Student: The target is the type III secretion system chaperone SpaK from Pseudomonas: MGHLDIAGLLREALLYSGCTDKQLGHFDSHSTIEMQMKDLPDINVGSVDGEVWVWAAVMELGPLHLNHCAVDLLQFLLQGSPWSRSGQLHLCQVEGHLELRLMSNEQALSDAQNFAQALDAFVAAMEELLGILRR

The starting antibody Fv, numbered sequentially along each chain, is: VH: EVQLVQSGAEVKKPGSSVKVSCKASGGEFSDDRISWVRQAPGQGLEWMGAILIIFGIANYAQKFQGRVTITADESTSTAYMELSSLRSEDTAVYYCARNILQYSVLDYWGQGTLVTVSS VL: NFMLTQPHSVSESPGKTVTISCTRSSGNIGEYFVQWYQQRPGSAPTTVIYENNQRPSGVPDRFSGSIDSSSNSASLTISGLKTEDEADYYCQSSDYTLRIIVFGGGTKLTVL

Computed backbone of the complex, before any changes:
Amino acid sequence: MGHLDIAGLLREALLYSGCTDKQLGHFDSHSTIEMQMKDLPDINVGSVDGEVWVWAAVMELGPLHLNHCAVDLLQFLLQGSPWSRSGQLHLCQVEGHLELRLMSNEQALSDAQNFAQALDAFVAAMEELLGILRR
Amino acid sequence: EVQLVQSGAEVKKPGSSVKVSCKASGGEFSDDRISWVRQAPGQGLEWMGAILIIFGIANYAQKFQGRVTITADESTSTAYMELSSLRSEDTAVYYCARNILQYSVLDYWGQGTLVTVSS
Amino acid sequence: NFMLTQPHSVSESPGKTVTISCTRSSGNIGEYFVQWYQQRPGSAPTTVIYENNQRPSGVPDRFSGSIDSSSNSASLTISGLKTEDEADYYCQSSDYTLRIIVFGGGTKLTVL
């Protein structure tokens, strides 16, 4: 990924670049791009140690969430992701929030259409995770 | 609050295509998923597919794969469903509906568009 | 891919209680939310139950939803039946991995 333009790739992956300029926080090749979402958690795209990550802080994790939904969360992770370099999505707890992360593989980054599909799959996974946590 | 207004009824011949529009008013459309659902006369509801507007990515029910194309124009808050190679069994009312969450509840429905396919 | 099976029709008298079942053919019914829609002739469907057992604003509390994991089914229960409840009722669920939405076949409720 010697000169991958993450911002350019993301802009081409979005259907409506005029609105996406307004939705993107700021726009350079070395910083996190934040997509402001209406009814979903904001989605972040950025480079960390040469890898392109997509992530969202999905929901504040209460003390009883893991007790109620650990099996469902494990099953969610076991589904894997065809867009992930690791083969799976990642769940991390960051400052009280459960964070969903995708480390993009080469296929996801190969062109704007594939990246749009990876982002759409990330949204679907985020919604599934929200459903698990709200049950 | 949000209204979905669909294009008018159409009469089509077998083998042709139809394109139905679904315009949202009174709200943002960008991270909504718009589903298309049809209902043949006297029959039940049948999900055809959906599009997530912000990325322009559509997913289709297996039955309609290859015949249906779902698109959107966020600048006009309009989603479109095009069904090709029409047959008489495609005669139905076609609804658009908004998903609050992807692949869950359909909380707002358009008024429906009757498509009649006859010789 | 999965199917949702509903009885074709049910009938009951005003003031009584009716339950409409919705059985999932494969996968676990409890894994995905179930919605219920009411459709009167000539009209688009409207939501009467979402997320298994929640009522939208304006839906009377005599409408209730439940899940039975042992029979892999969901149920819509309407108590205190009124003649205006006569309609078609559809359950709906999904599969987030397959990215599909599935409706049940529909149940015609007749209020005698």

Tutor: All structures and binding outcomes here are computed predictions, and none has been measured.

Student: With H: and L: marking the binder's heavy and light chains, and target residues unprefixed, the first trial is Q to Y at position H:102. What happens?

Tutor: H:Q102 has no consistent contact with the target. By the model, the variant is about as likely to bind as the parent sequence, meaning the best design so far, which stays. The tyrosine lies against E127 while L:F33 loses G131, so gain and loss may cancel.

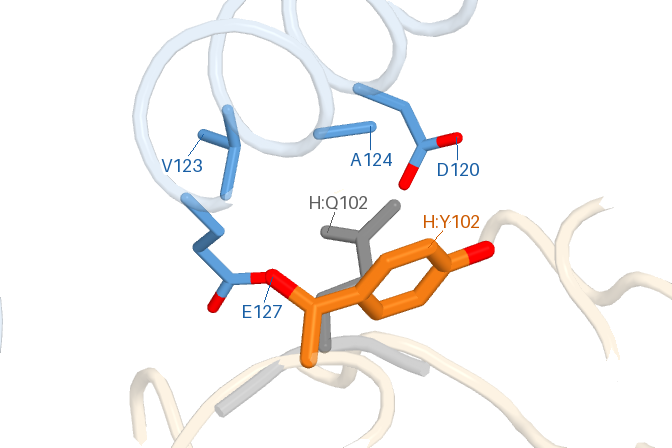
Q to Y at position H:102 near D120, V123, A124 and E127, with the old side chain gray, the new one orange and target residues blue. Throughout, dashed lines are the polar contacts of just the one model drawn; the text goes by what most predictions agree on, which may be fewer bonds.

Student: What about R to S at position H:33 with Y to F at position L:96?

Tutor: H:R33 only grazes D120, and L:Y96 rests against E128. The pair is far less likely to bind, by the model. No reliable pose emerges, so new contacts cannot be read. Losing a positive charge beside an acidic helix may matter, but neither edit is isolated.

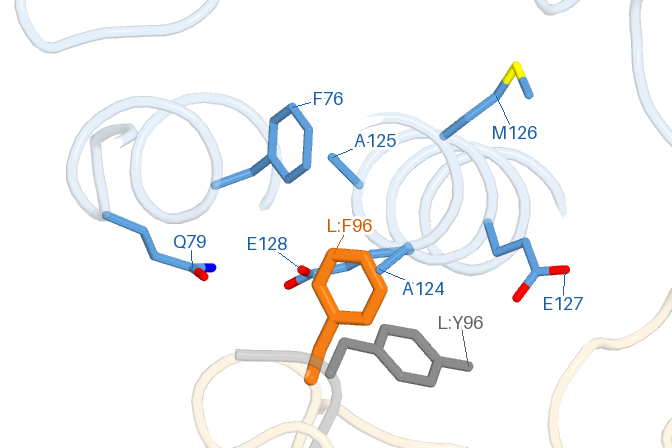
Y to F at position L:96, laid onto the parent sequence's pose, near F76, Q79 and E128.

Student: And R to N at position H:33 with G to W at position L:30?

Tutor: H:R33 brushes D120, and the L:G30 backbone hydrogen-bonds to R135. Again the model finds binding far less likely and cannot place the binder with confidence. Both this trial and the previous one remove the arginine, which suggests it matters, though the bulky tryptophan could also be responsible.

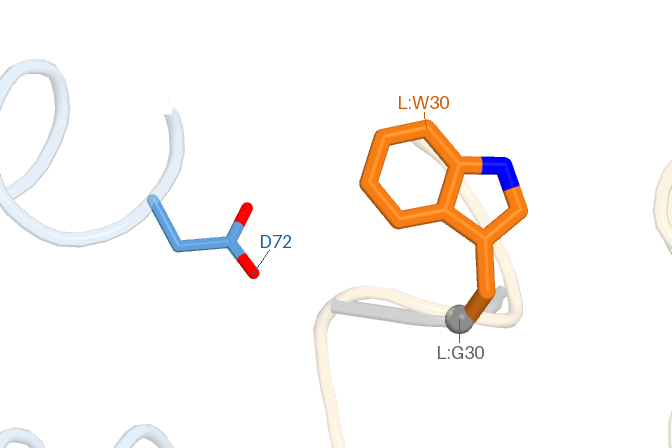
G to W at position L:30, laid onto the parent sequence's pose, near D72.

Student: Next is E to D at position H:28 with I to H at position H:100.

Tutor: H:E28 lies against K38 and hydrogen-bonds to it through the binder's backbone, while H:I100 has no stable contact. This variant is more likely to bind, by the model, and becomes the parent sequence. H:D28 keeps the backbone bond, and H:H100 meets D39. H:D31 gains a salt bridge to K38 and no longer crowds the negative D39. L:T97 settles against Q79, while L:G30 loses its bond to R135. A better charge fit to the K38 loop may explain the gain, though neither edit can take the credit alone.

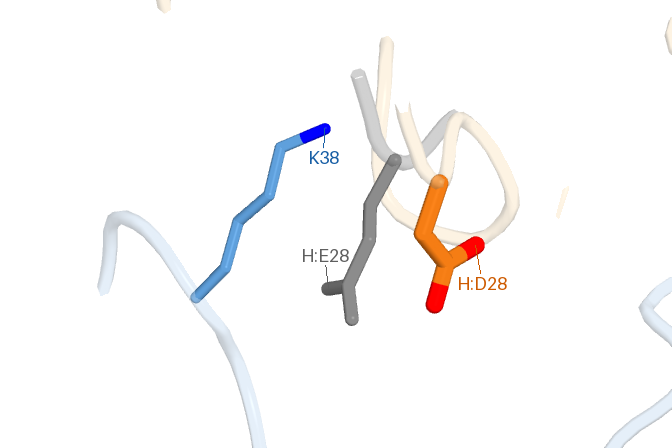
E to D at position H:28, beside K38.

Student: What does Q to G at position H:102 do?

Tutor: In the parent sequence, the H:Q102 backbone hydrogen-bonds to R134. The model rates the glycine variant more likely to bind, so the edit is carried forward. H:G102 only skims A124 and E127, but the pose moves. H:S30 meets K38, and H:D31 gains hydrogen bonds to the backbone of D39 and L40. K38 loses its bond to H:D28 and its salt bridges to H:D31 and H:D32. A small, flexible residue probably lets the binder settle in a way that glutamine and tyrosine do not.

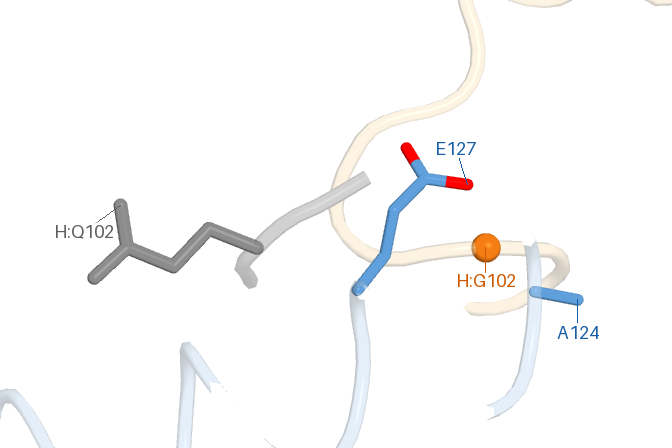
Q to G at position H:102, with the old binder laid onto the new pose, near A124 and E127.

Student: How about D to N at position H:31?

Tutor: H:D31 nestles against M37, K38 and L40 and hydrogen-bonds to the backbone of K38, D39 and L40, despite D39's like charge nearby. With asparagine, the design is less likely to bind, by the model. H:N31 still touches K38 and L40 but bonds only to the K38 backbone. H:R33 loses A124 and the D120 backbone, while L:Y96 gains a bond to the F76 backbone. A carboxylate accepts hydrogen bonds at both oxygens, so it probably suits this loop's backbone NH groups better than an amide does.

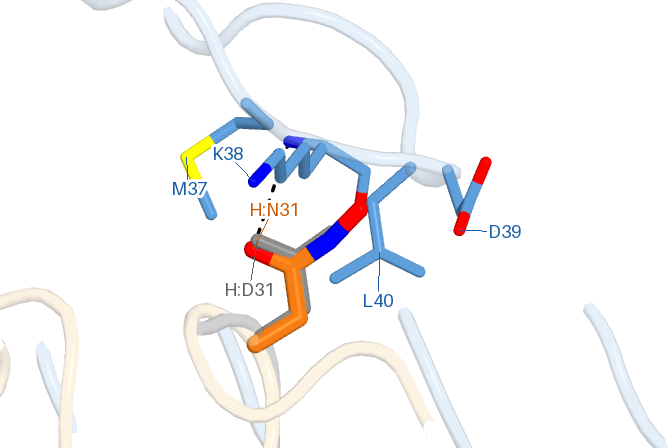
D to N at position H:31, beside M37, K38, D39 and L40.

Student: Suppose D to N at position H:31 comes with T to S at position L:97?

Tutor: H:D31 holds that same loop, while L:T97 bonds to the Q79 backbone and touches P82. This pair is also less likely to bind, by the model. H:N31 keeps the same reduced contacts, and L:S97 only brushes the stretch from Q79 to W83. L:Y96 gains F76 and A124, and H:A58 loses its bond to Q117. The asparagine alone could account for the drop.

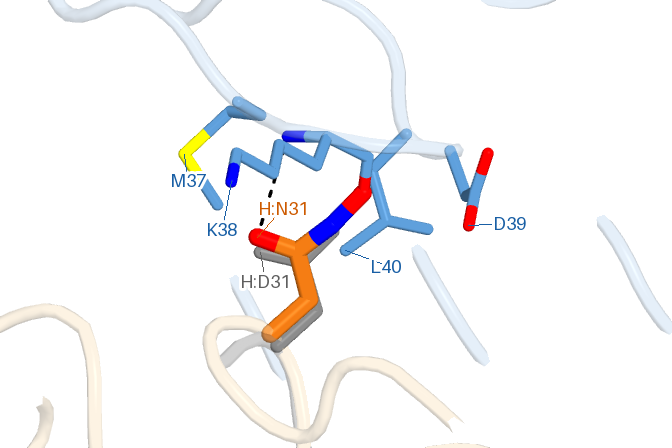
D to N at position H:31 in the paired variant, with M37, K38, D39 and L40.

Student: What follows from Y to Q at position L:32?

Tutor: L:Y32 leans on Q79. The modelled likelihood of binding is about unchanged, and the parent sequence stays. L:Q32 hydrogen-bonds to Q79, and H:F55 and H:I57 pick up L119. A polar bond seems a fair exchange for the ring's contact.

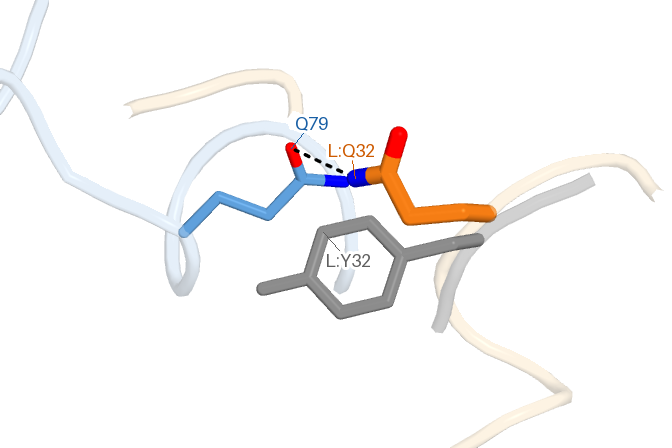
Y to Q at position L:32, beside Q79.

Student: And Y to F at position H:103 with F to M at position L:33?

Tutor: H:Y103 hydrogen-bonds to D120 and lies against D120 and A124, while L:F33 touches R135. By the model, the variant is about as likely to bind, so neither edit is kept. H:F103 retains only A124, and L:M33 retains R135. L:E31 and L:Y32 gain bonds to Q79 and L:R99 reaches A124, though H:S30 leaves K38. Those gains may offset the missing hydroxyl.

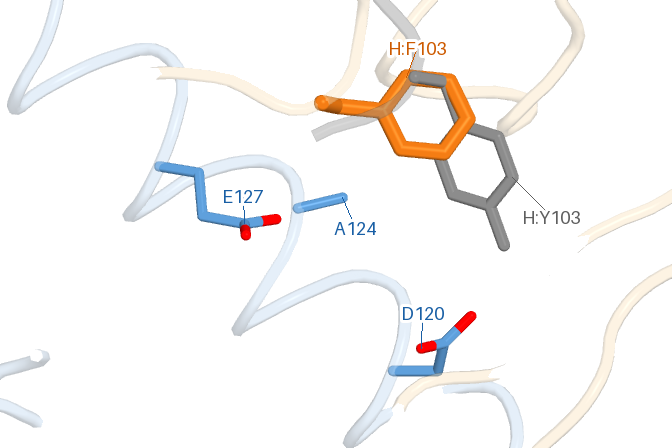
Y to F at position H:103, near D120, A124 and E127.

Student: What about L to M at position H:52 with Y to T at position H:103?

Tutor: H:L52 touches V123, and H:Y103 spans D120 and A124. Binding becomes far less likely, by the model. H:M52 keeps V123, but H:T103 only grazes R134 in an altered pose. H:F55 gains V123 and H:L101 gains L40, yet H:D31 loses M37 and its bond to L40, and H:R98 approaches the likewise positive K38. Since phenylalanine is tolerated at H:103, losing the ring is a plausible cause, although the methionine may contribute.

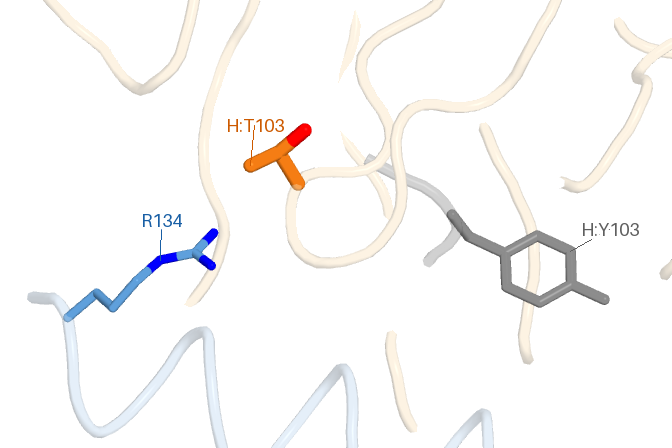
Y to T at position H:103, with the old binder laid onto the new pose, near R134.

Student: Next comes D to K at position H:31 with G to A at position H:102.

Tutor: H:D31 grips the loop from M37 to L40, and H:G102 skims A124 and E127. The model makes this variant far less likely to bind and gives no dependable pose. Lysine cannot accept aspartate's hydrogen bonds and may repel K38, while alanine may crowd the helix. The two effects cannot be separated here.

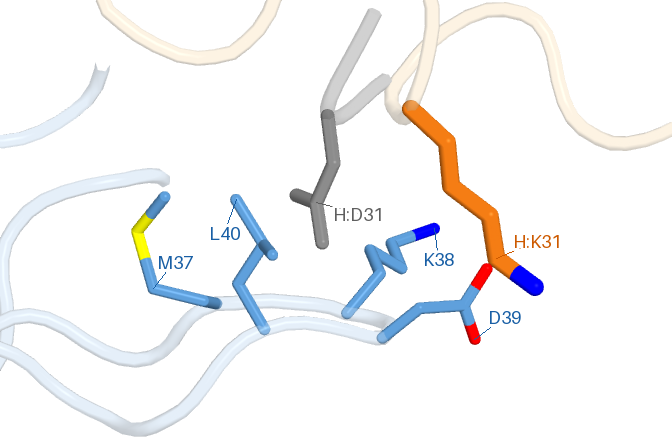
D to K at position H:31, laid onto the parent sequence's pose, near M37, K38, D39 and L40.

Student: What does D to L at position H:31 do alone?

Tutor: It replaces the aspartate bonded to the backbone of K38, D39 and L40. The result is far less likely to bind, by the model. H:L31 makes no lasting contact, and H:S30 loses K38. Leucine is branched like aspartate but nonpolar, which suggests that this site needs hydrogen bonding.

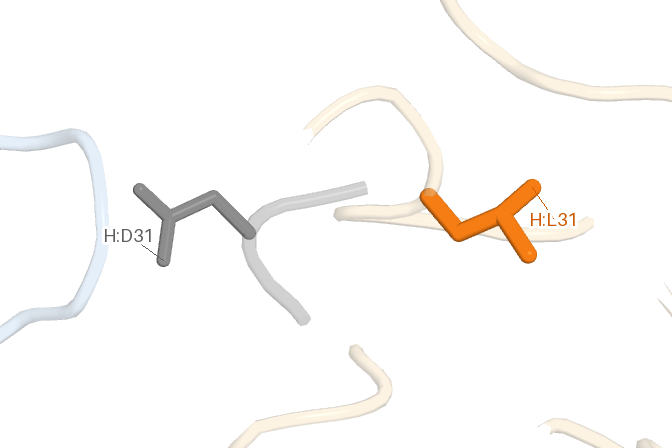
D to L at position H:31, with the old binder laid onto the new pose and no target residue close enough to draw.

Student: And D to L at position H:31 with T to M at position L:97?

Tutor: H:D31 holds the K38 loop, and L:T97 meets Q79 and P82. By the model, this is less likely to bind than the parent sequence, though the drop is smaller than with leucine alone. H:L31 touches K38 and D39 without hydrogen bonds, and L:M97 lies against S81 and P82. H:F55 gains V123, and H:S30 again loses K38. Methionine may partly compensate in this setting.

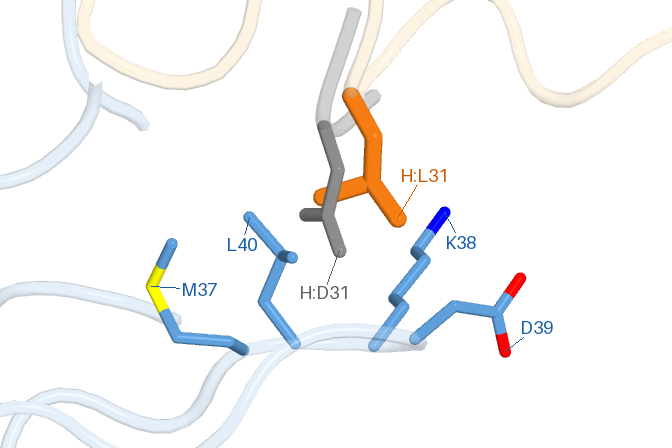
D to L at position H:31 in the paired variant, near M37, K38, D39 and L40.

Student: How does G to Y at position L:30 fare with Y to S at position L:96?

Tutor: L:G30 hardly reaches Q75, and L:Y96 rests against Q79 and E128. The variant is more likely to bind, by the model, and becomes the parent sequence. L:Y30 still only grazes Q75, whereas L:S96 hydrogen-bonds to E128. L:R99 loses its packing against D120 but keeps their salt bridge. A short hydroxyl side chain may suit E128 better than a ring, though neither edit is tested alone.

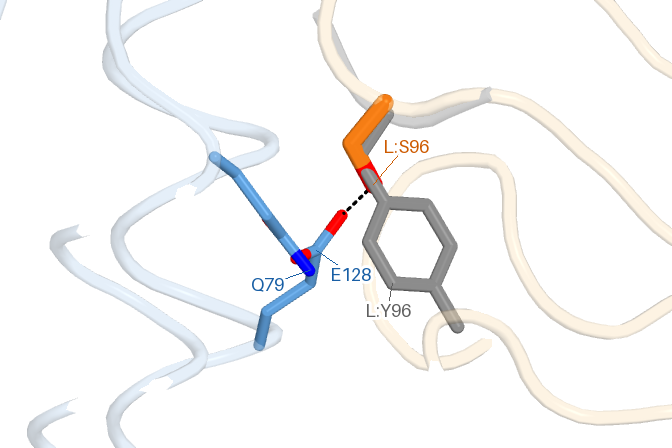
Y to S at position L:96, near Q79 and E128.

Student: What about Y to F at position L:32?

Tutor: L:Y32 sits against Q79. The model finds binding about equally likely, so the parent sequence stands. L:F32 makes the same contact, suggesting that the hydroxyl is dispensable.

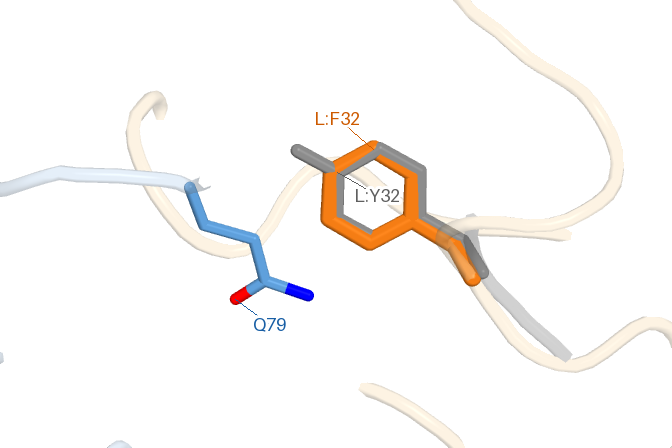
Y to F at position L:32, beside Q79.

Student: And D to N at position H:31 with R to G at position L:99?

Tutor: H:D31 holds the loop backbone. L:R99 forms a salt bridge with D120, hydrogen-bonds to Q117 and lies along Q117 and A121. The pair is less likely to bind, by the model. H:N31 again bonds only to K38, and L:G99 has no consistent contact. H:N59 gains a bond to D120 and L:E51 a salt bridge to R135, while H:R33 loses A124 and L:T97 its bond to Q79. Asparagine is unfavorable by itself in an earlier trial, so the arginine's share is uncertain.

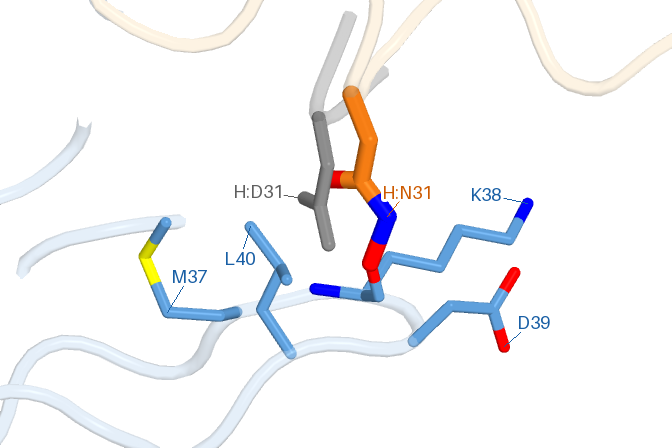
D to N at position H:31, shown with M37, K38, D39 and L40.

Student: Which design ranks best overall?

Tutor: The one carrying H:D28, H:H100, H:G102, L:Y30 and L:S96. By the model, it is far more likely to bind than the start, and its interface is predicted with confidence. Its sequence is: VH: EVQLVQSGAEVKKPGSSVKVSCKASGGDFSDDRISWVRQAPGQGLEWMGAILIIFGIANYAQKFQGRVTITADESTSTAYMELSSLRSEDTAVYYCARNHLGYSVLDYWGQGTLVTVSS VL: NFMLTQPHSVSESPGKTVTISCTRSSGNIYEYFVQWYQQRPGSAPTTVIYENNQRPSGVPDRFSGSIDSSSNSASLTISGLKTEDEADYYCQSSDSTLRIIVFGGGTKLTVL

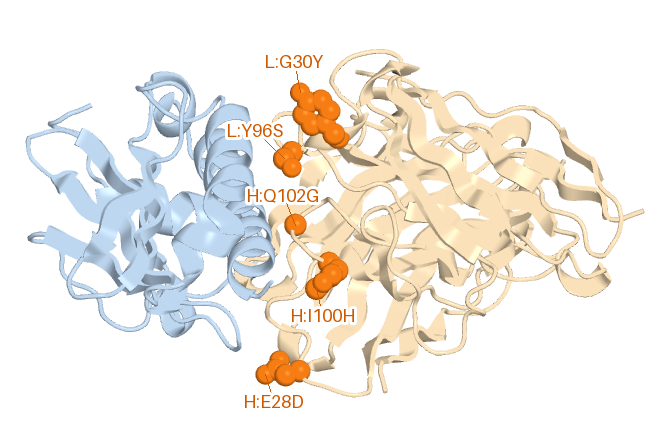
The whole final complex, with the target pale blue, the binder pale orange and side chains that differ from the start as orange spheres.

Student: So what does this target want from a binder?

Tutor: The predictions most clearly favor aspartate at H:31, bonding to the backbone from K38 to L40. Along the acidic helix, they favor glycine at H:102 and, judging from paired edits, an aromatic ring at H:103 and arginine at H:33, which forms salt bridges with D120 and E127. L:R99 and L:S96 add polar contacts to that helix, and L:T97 bonds to Q79, though their individual worth is less certain.

H:L52, H:I54, H:F55 and H:I57 cover a nonpolar surface including L14, M35, M37, A116 and V123, so hydrophobic side chains seem apt there, although no trial isolates them. L:32 accepts tyrosine, phenylalanine or glutamine. The predictions argue against asparagine, leucine and probably lysine at H:31, and suggest caution about removing the charge at H:33 or the ring at H:103.